The surface this nanobody covers on the phosphoribosyl transferase domain protein from Fulvivirga imtechensis is a stretch of beta strand with helices and loops alongside, mixing hydrophobic and charged side chains. All structures and binding outcomes here are computed predictions, and none has been measured in an experiment.

Target sequence: MEYAFPEGELKIPEKPSALIILCLGDGDSRFCPRMHFITQHLQRRGFATFIFDMLSREESKIYSFNPELAAQKLVRVTQSLAKFHDLKHLPVGYFGTSNGTAVALTAASVLKTKVSTVISCSGAPALAIDHLHLINIPVLLLAGQYNSPVVTANRQTLHNLSGSKNLAVILPGVSDLFAEGKTLEQVTDISGDWFSKNLPVKKAAKHRRLKLPA

Starting nanobody: QVQLVESGGGLVQPGGSLRLSCAASGFTISDYAMGWFRQDPGKEREFVAALADIGGITAYADSVKGRFTISRDNAKNTLYLQMNNPKPEDTAVYYCARSRVIVDYYDPSFVDYWGQGTQVTVSS

Folding the sequences together gives this model.
Amino acid sequence: MEYAFPEGELKIPEKPSALIILCLGDGDSRFCPRMHFITQHLQRRGFATFIFDMLSREESKIYSFNPELAAQKLVRVTQSLAKFHDLKHLPVGYFGTSNGTAVALTAASVLKTKVSTVISCSGAPALAIDHLHLINIPVLLLAGQYNSPVVTANRQTLHNLSGSKNLAVILPGVSDLFAEGKTLEQVTDISGDWFSKNLPVKKAAKHRRLKLPA
Amino acid sequence: QVQLVESGGGLVQPGGSLRLSCAASGFTISDYAMGWFRQDPGKEREFVAALADIGGITAYADSVKGRFTISRDNAKNTLYLQMNNPKPEDTAVYYCARSRVIVDYYDPSFVDYWGQGTQVTVSS
């Protein structure tokens, strides 16, 4: 059963085991084929996915990105989705891209145990540096080898994280993690495996019913 | 308590083969990135190979690609390094490591635990 929200896209497979919220930064779009490749893979693993752009089209024309306001929005989105019949009691994971990585980390620091894991994909986590000490959940930091600013930022982030199951992966010979073909497939497989390992498996509530559009 | 215990080192002839083992205790190896490093006397430790149980990810130093294979047996909580066609320059103490980084070059700053090491000597 699939829904579309005005601000994003929610897709719920049959008997979802967890919810992944994809927080896309500048230069990434929920309509992009490479993002659909990732969300479809996650859905085939039994994860519900909600993917959205942190600024609306109108906001992006007027405002520069504000990571604290975007994190507040992500917290509200997470709490609202947790009230859905089919998503109630599911563990939640974040997938952040670009400047959405700092938003995901900041929101996770506020939500504490409500978020089980975060993937920072080619991101700018330095904007969340003051929040990193509050994060004790597993964090995966992905970078392409030739994206030196992201590699440096991920190493700084890993140094400041306090949990024991954090991991940085630097893909050799790669600059764009979302390059079509082998690289996109590799990032997708890594991300899916990470979520499968770090989202506790919970049975979906037996008597959930989806509300269908009239 | 975390422990990493290497074994299987010894003398090997060029072109032969040797398999190193690293028995892990105190943690489950499939939950972490694991790797092999090596060290000559008086030099810094050098990256050899790493893997994680996500996406089938492995990384190898250029000097060992195609000759060495890293693997694990999760049921035995054991990491392996299969060393095929070793060369005299592969002579070193080999260390098992639990790491927070997977990269194909030396980066010990995020190694959480080291094993005691096992000597590999490739006869010249």

Numbering runs sequentially along each chain, without an antibody scheme. Every residue I mention from 140 upward is the target's, and the lower numbers are the binder's. At the start, CDR1 meets K165 and K197, CDR2 lies against a hydrophobic patch including V169, I190 and W194, and CDR3 makes backbone hydrogen bonds to the strand at A168 and I170. Each design is compared with the working design, meaning the best one so far.

The first design changes G to D at position 55 and V to I at position 101, giving a much weaker predicted binder. G55 in CDR2 had a backbone hydrogen bond to D193, while V101 in CDR3 only grazed L158 and the strand. The variant cannot be placed reliably on the target. An acid beside D193 could be repelled, but the two changes can't be judged separately.

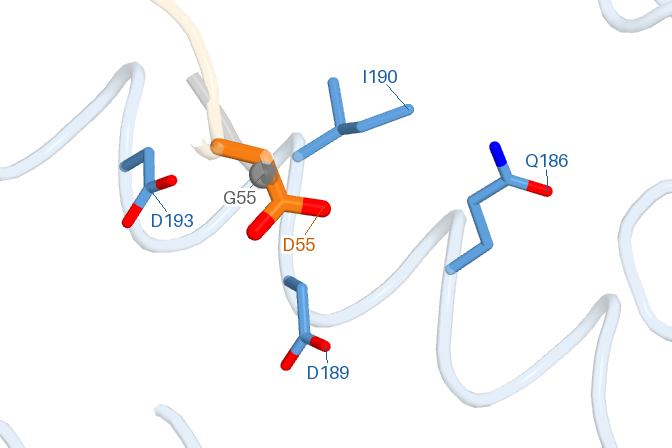
G to D at position 55 near target Q186, D189, I190 and D193, with the old side chain gray, the new one orange and target residues blue. Each close-up shows one of several predicted models, with close polar atoms joined by dashes; the text counts only contacts that most of the models share.

Introducing D to G at position 104 has essentially no effect on predicted binding. This CDR3 aspartate only brushes Q145 and P172, and glycine still brushes Q145, so there seems little to lose. The working design keeps D104.

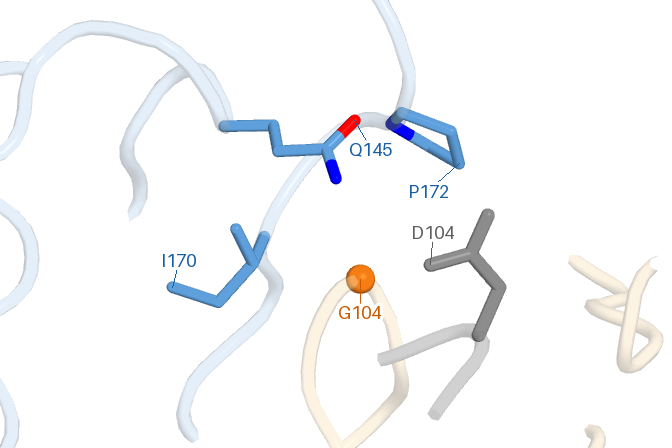
D to G at position 104, with target Q145, I170 and P172.

Changing F to D at position 110 is expected to improve binding. The CDR3 phenylalanine rested against R155, L158 and H159, whereas aspartate forms a salt bridge with R155, which D107 gives up. R100 also gains contact with S164, and I102 with V169, though Y32 leaves K165. A well-placed charge apparently suits this helix better than an aromatic ring. D110 is carried forward.

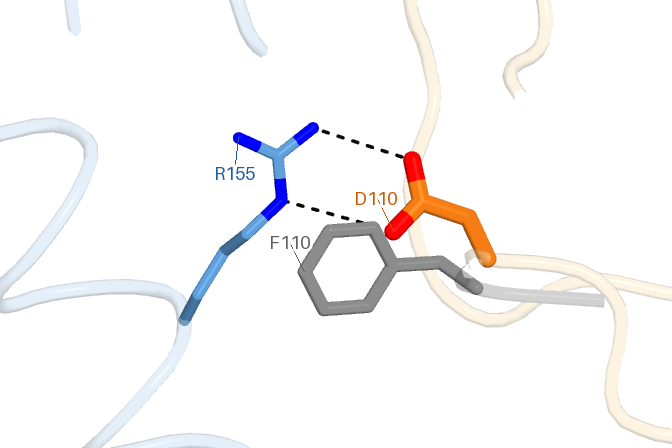
F to D at position 110 beside target R155, with the old binder laid onto the new pose.

Applied to the working design, V to G at position 101 strongly disfavors binding in the model. Both residues touch the target only lightly, but with glycine R100 loses its packing against L158 and S164, and I102 comes off V169. Valine favors an extended backbone, so it may hold this part of CDR3 in shape for strand pairing.

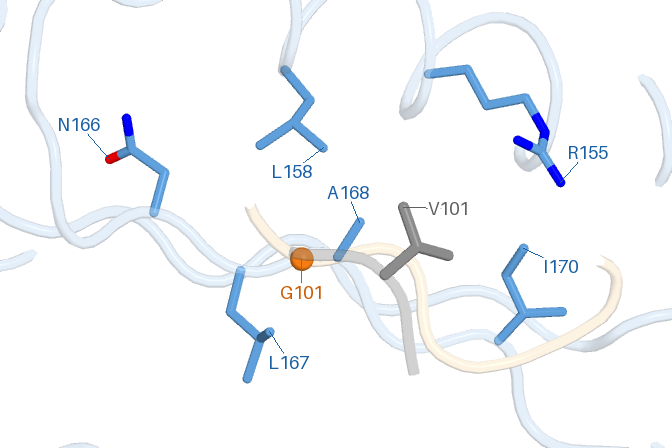
V to G at position 101, with target R155, L158, N166, L167, A168 and I170.

With V to G at position 103, the nanobody is a stronger predicted binder. Valine sat against I170, which glycine hardly reaches. I54 picks up L167, while R100 lets go of S164. These contacts don't clearly explain the gain, although glycine may let the loop settle more comfortably. G103 joins the working design.

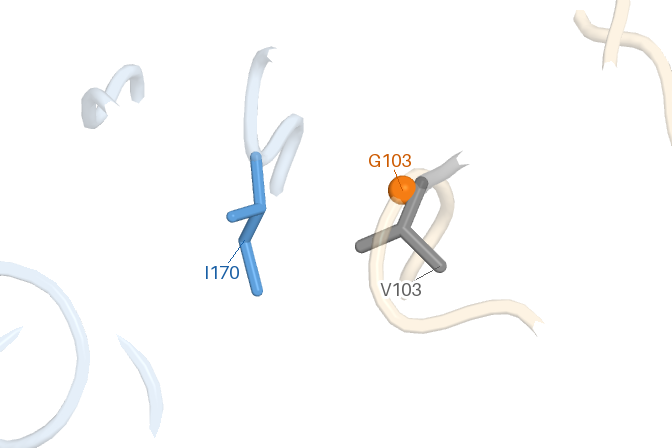
V to G at position 103 next to target I170.

Introducing S to D at position 30 together with G to L at position 103 impairs predicted binding. In CDR1, D30 keeps the backbone hydrogen bond to K197 and adds a salt bridge, and leucine restores packing against I170. However, I57 loses both V169 and I190. The local gains may come at the cost of CDR2's fit, though either change could be responsible.

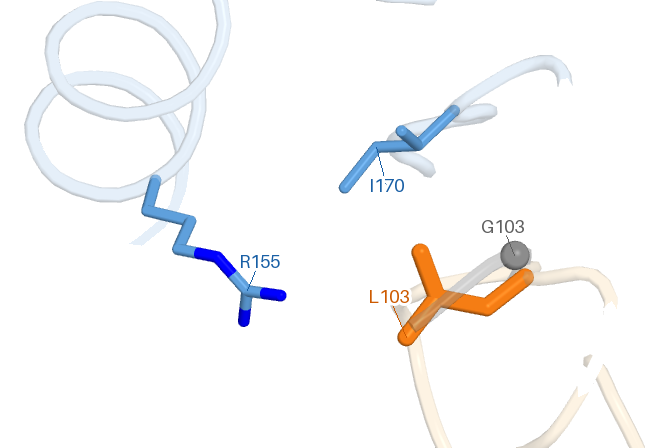
G to L at position 103, with target R155 and I170.

Changing V to G at position 101, now with G103 in place, is expected to weaken binding greatly. The valine lies against A168 in this background, and without it the model finds no dependable binding arrangement. That again suggests a role in supporting the loop.

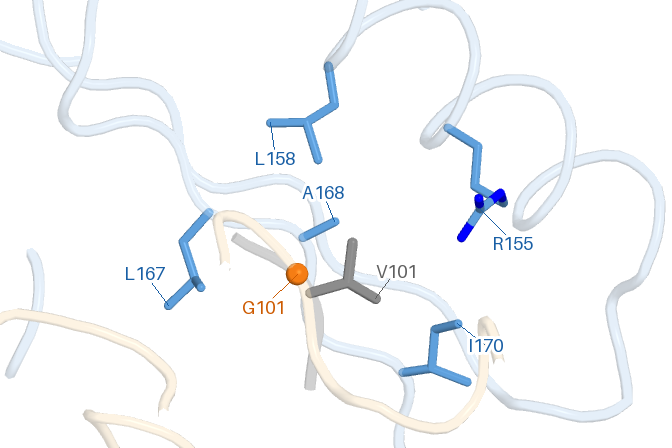
V to G at position 101, with target R155, L158, L167, A168 and I170.

Applied together, I to M at position 54 and G to D at position 55 strongly disfavor predicted binding. Isoleucine nestled among L140, L167, I190, D193 and W194, but methionine retains only W194. D55 keeps the backbone hydrogen bond to D193 while bringing a negative charge close to it. Poorer filling and repulsion are both plausible causes, and G55D is never tested alone.

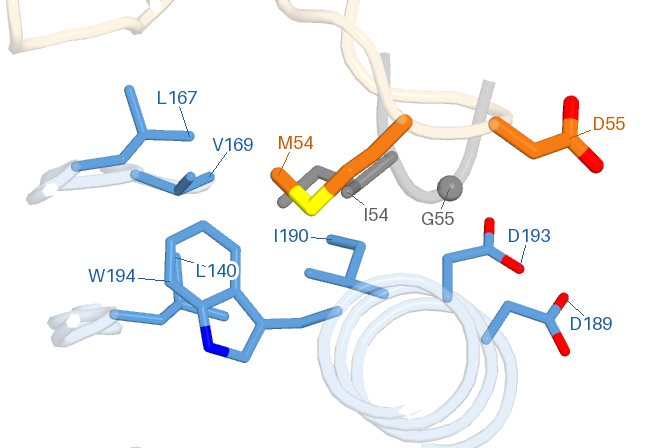
I to M at position 54 and G to D at position 55, with target L140, L167, V169, D189, I190, D193 and W194.

The variant with I to V at position 57 is a weaker predicted binder. Isoleucine reached V169 and I190, but valine, one carbon smaller, holds no lasting contact. I54 also loses L140, and G55 its hydrogen bond to D193, so that extra reach seems to help seat the whole of CDR2.

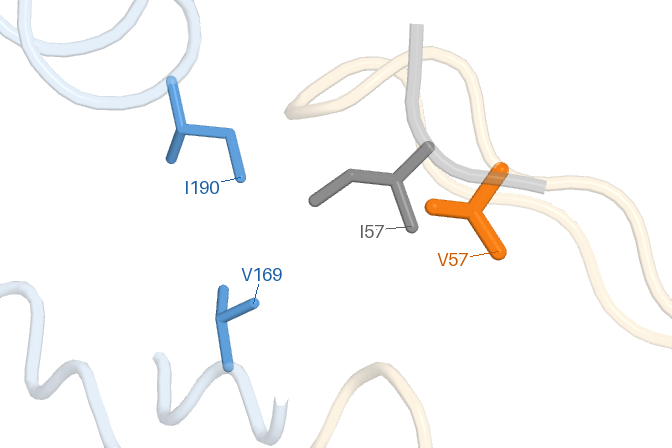
I to V at position 57, facing target V169 and I190.

Introduced into the current working design, D to G at position 104 improves predicted binding. Aspartate skimmed I170, and glycine lightly touches Q145, I170 and P172. Farther away, D53 and I54 settle against K197, and Y32 trades a hydrogen bond to S164 for contact with K165. This change was neutral before D110 and G103 arrived, so its value appears to depend on the rest of the loop. G104 is kept.

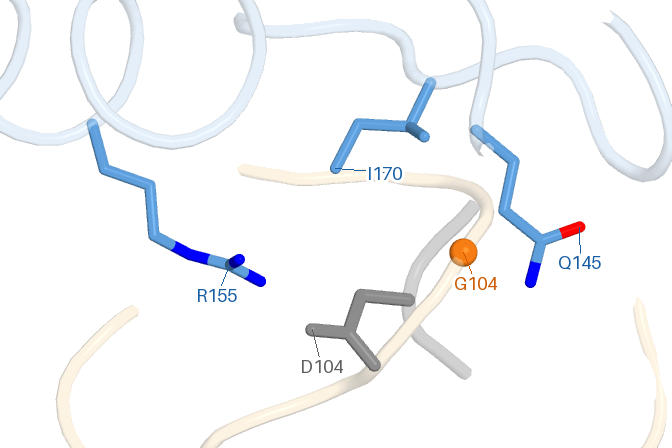
D to G at position 104, with target Q145, R155 and I170.

Changing D to K at position 53 is expected to weaken binding. The CDR2 aspartate lay against K197 and formed a salt bridge with it, while lysine finds no stable partner. The S30 hydrogen bond to K197 and the D31 salt bridge to K165 also disappear. A positive charge is probably a poor match for this lysine-bearing edge.

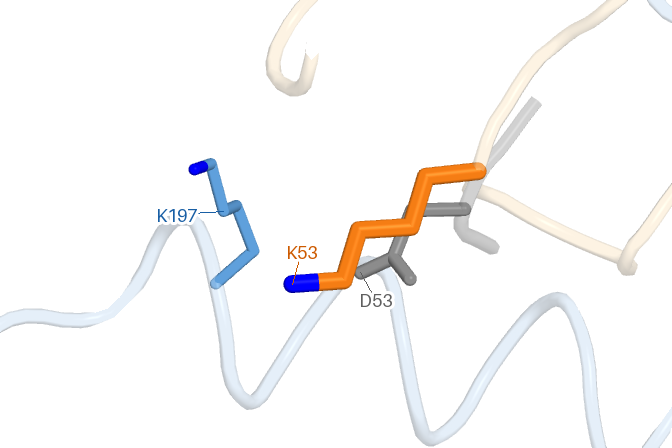
D to K at position 53 near target K197.

Applied to the working design, Y to F at position 32 plus D to E at position 53 favors binding in the prediction. In CDR1, phenylalanine keeps tyrosine's contact with K165 and adds S164. Glutamate preserves the K197 salt bridge, though positions 53 and 54 no longer press against that lysine. Both changes retain the basic chemistry and may refine the fit. Neither can be credited alone, and both are carried forward.

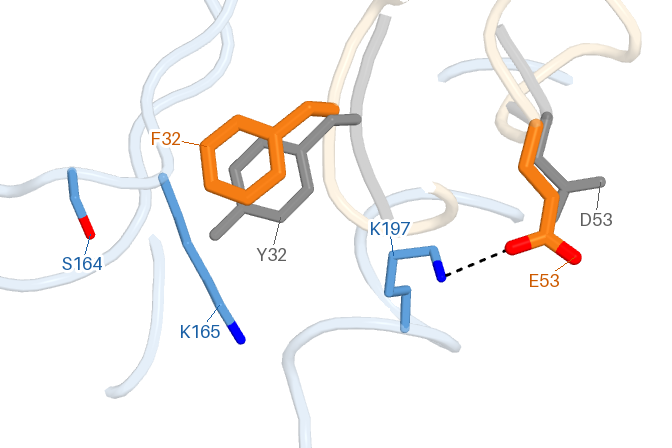
D to E at position 53 and Y to F at position 32, with target S164, K165 and K197.

With G to S at position 103, the working design becomes a weaker predicted binder. Serine makes fuller contact with I170, and R100 and Y105 gain contacts too, but F32 loses K165, and I54 and G55 lose their hold on D193. Even a small side chain here may shift the other loops.

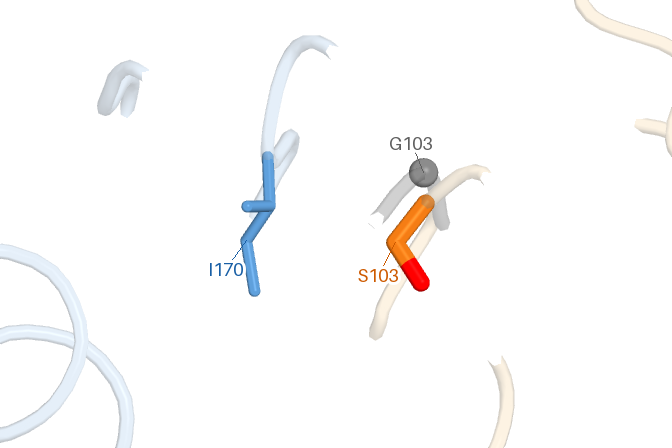
G to S at position 103 beside target I170.

Introducing R to F at position 100 impairs predicted binding. Phenylalanine keeps this CDR3 position's backbone hydrogen bond with A168 and adds contact with L158, but the Y105 backbone loses its hydrogen bond to R155. That loss may matter, though the contacts give no full explanation.

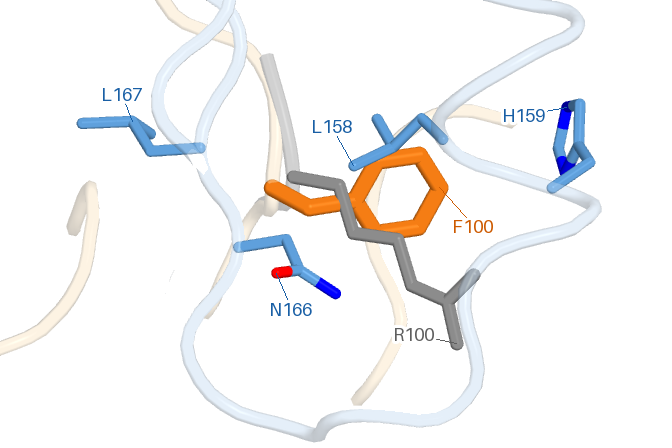
R to F at position 100, with target L158, H159, N166 and L167.

Changing G to Y at position 103 is expected to weaken binding greatly. Where glycine just grazed I170, tyrosine spreads over V169, I170, L171 and P172 and hydrogen bonds to Q186. Meanwhile the backbone hydrogen bonds from G104 to I170 and from Y105 to R155 vanish, as does F32's contact with K165. The ring probably gains its contacts by displacing the loop.

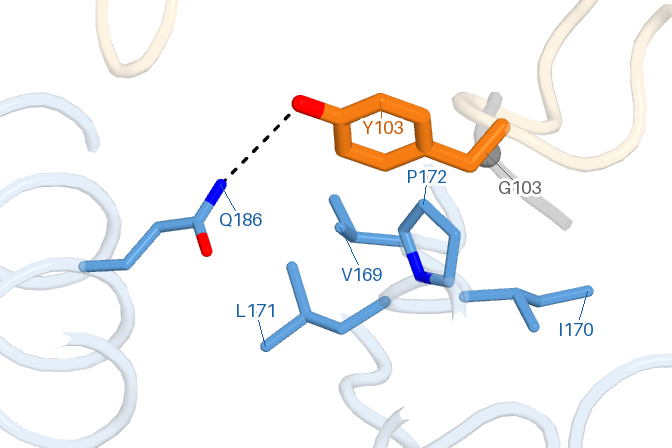
G to Y at position 103, with target V169, I170, L171, P172 and Q186.

The best design overall carries Y32F, D53E, V103G, D104G and F110D. It is predicted to bind far better than the start, with a confidently modelled interface.

Final nanobody: QVQLVESGGGLVQPGGSLRLSCAASGFTISDFAMGWFRQDPGKEREFVAALAEIGGITAYADSVKGRFTISRDNAKNTLYLQMNNPKPEDTAVYYCARSRVIGGYYDPSDVDYWGQGTQVTVSS

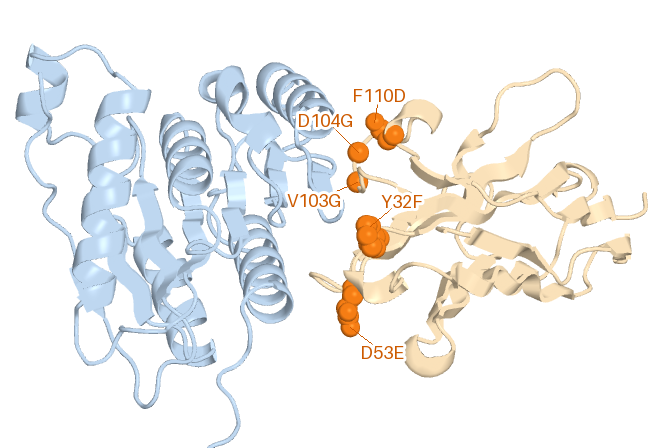
The whole final complex, with the target pale blue, the binder pale orange and side chains that differ from the start as orange spheres.

For this target, the predictions favor a CDR3 that pairs with A168 and I170 through the backbones of R100, I102 and G104. They favor valine at 101 for support, arginine over phenylalanine at 100, and glycine at 103 and 104. In CDR2 they favor isoleucines at 54 and 57 on the hydrophobic patch, with G55 hydrogen bonded to D193. Around the edges, the preferred side chains are acids facing basic residues, with D110 at R155, E53 at K197 and D31 at K165 and K197, plus an aromatic ring at 32 against K165.

The things to avoid are glycine at 101, a shorter side chain at 57, a positive charge at 53 and probably an acid at 55. Be wary of filling position 103 as well, since every design with a side chain there touches the target more locally yet is predicted to bind less well than its glycine counterpart.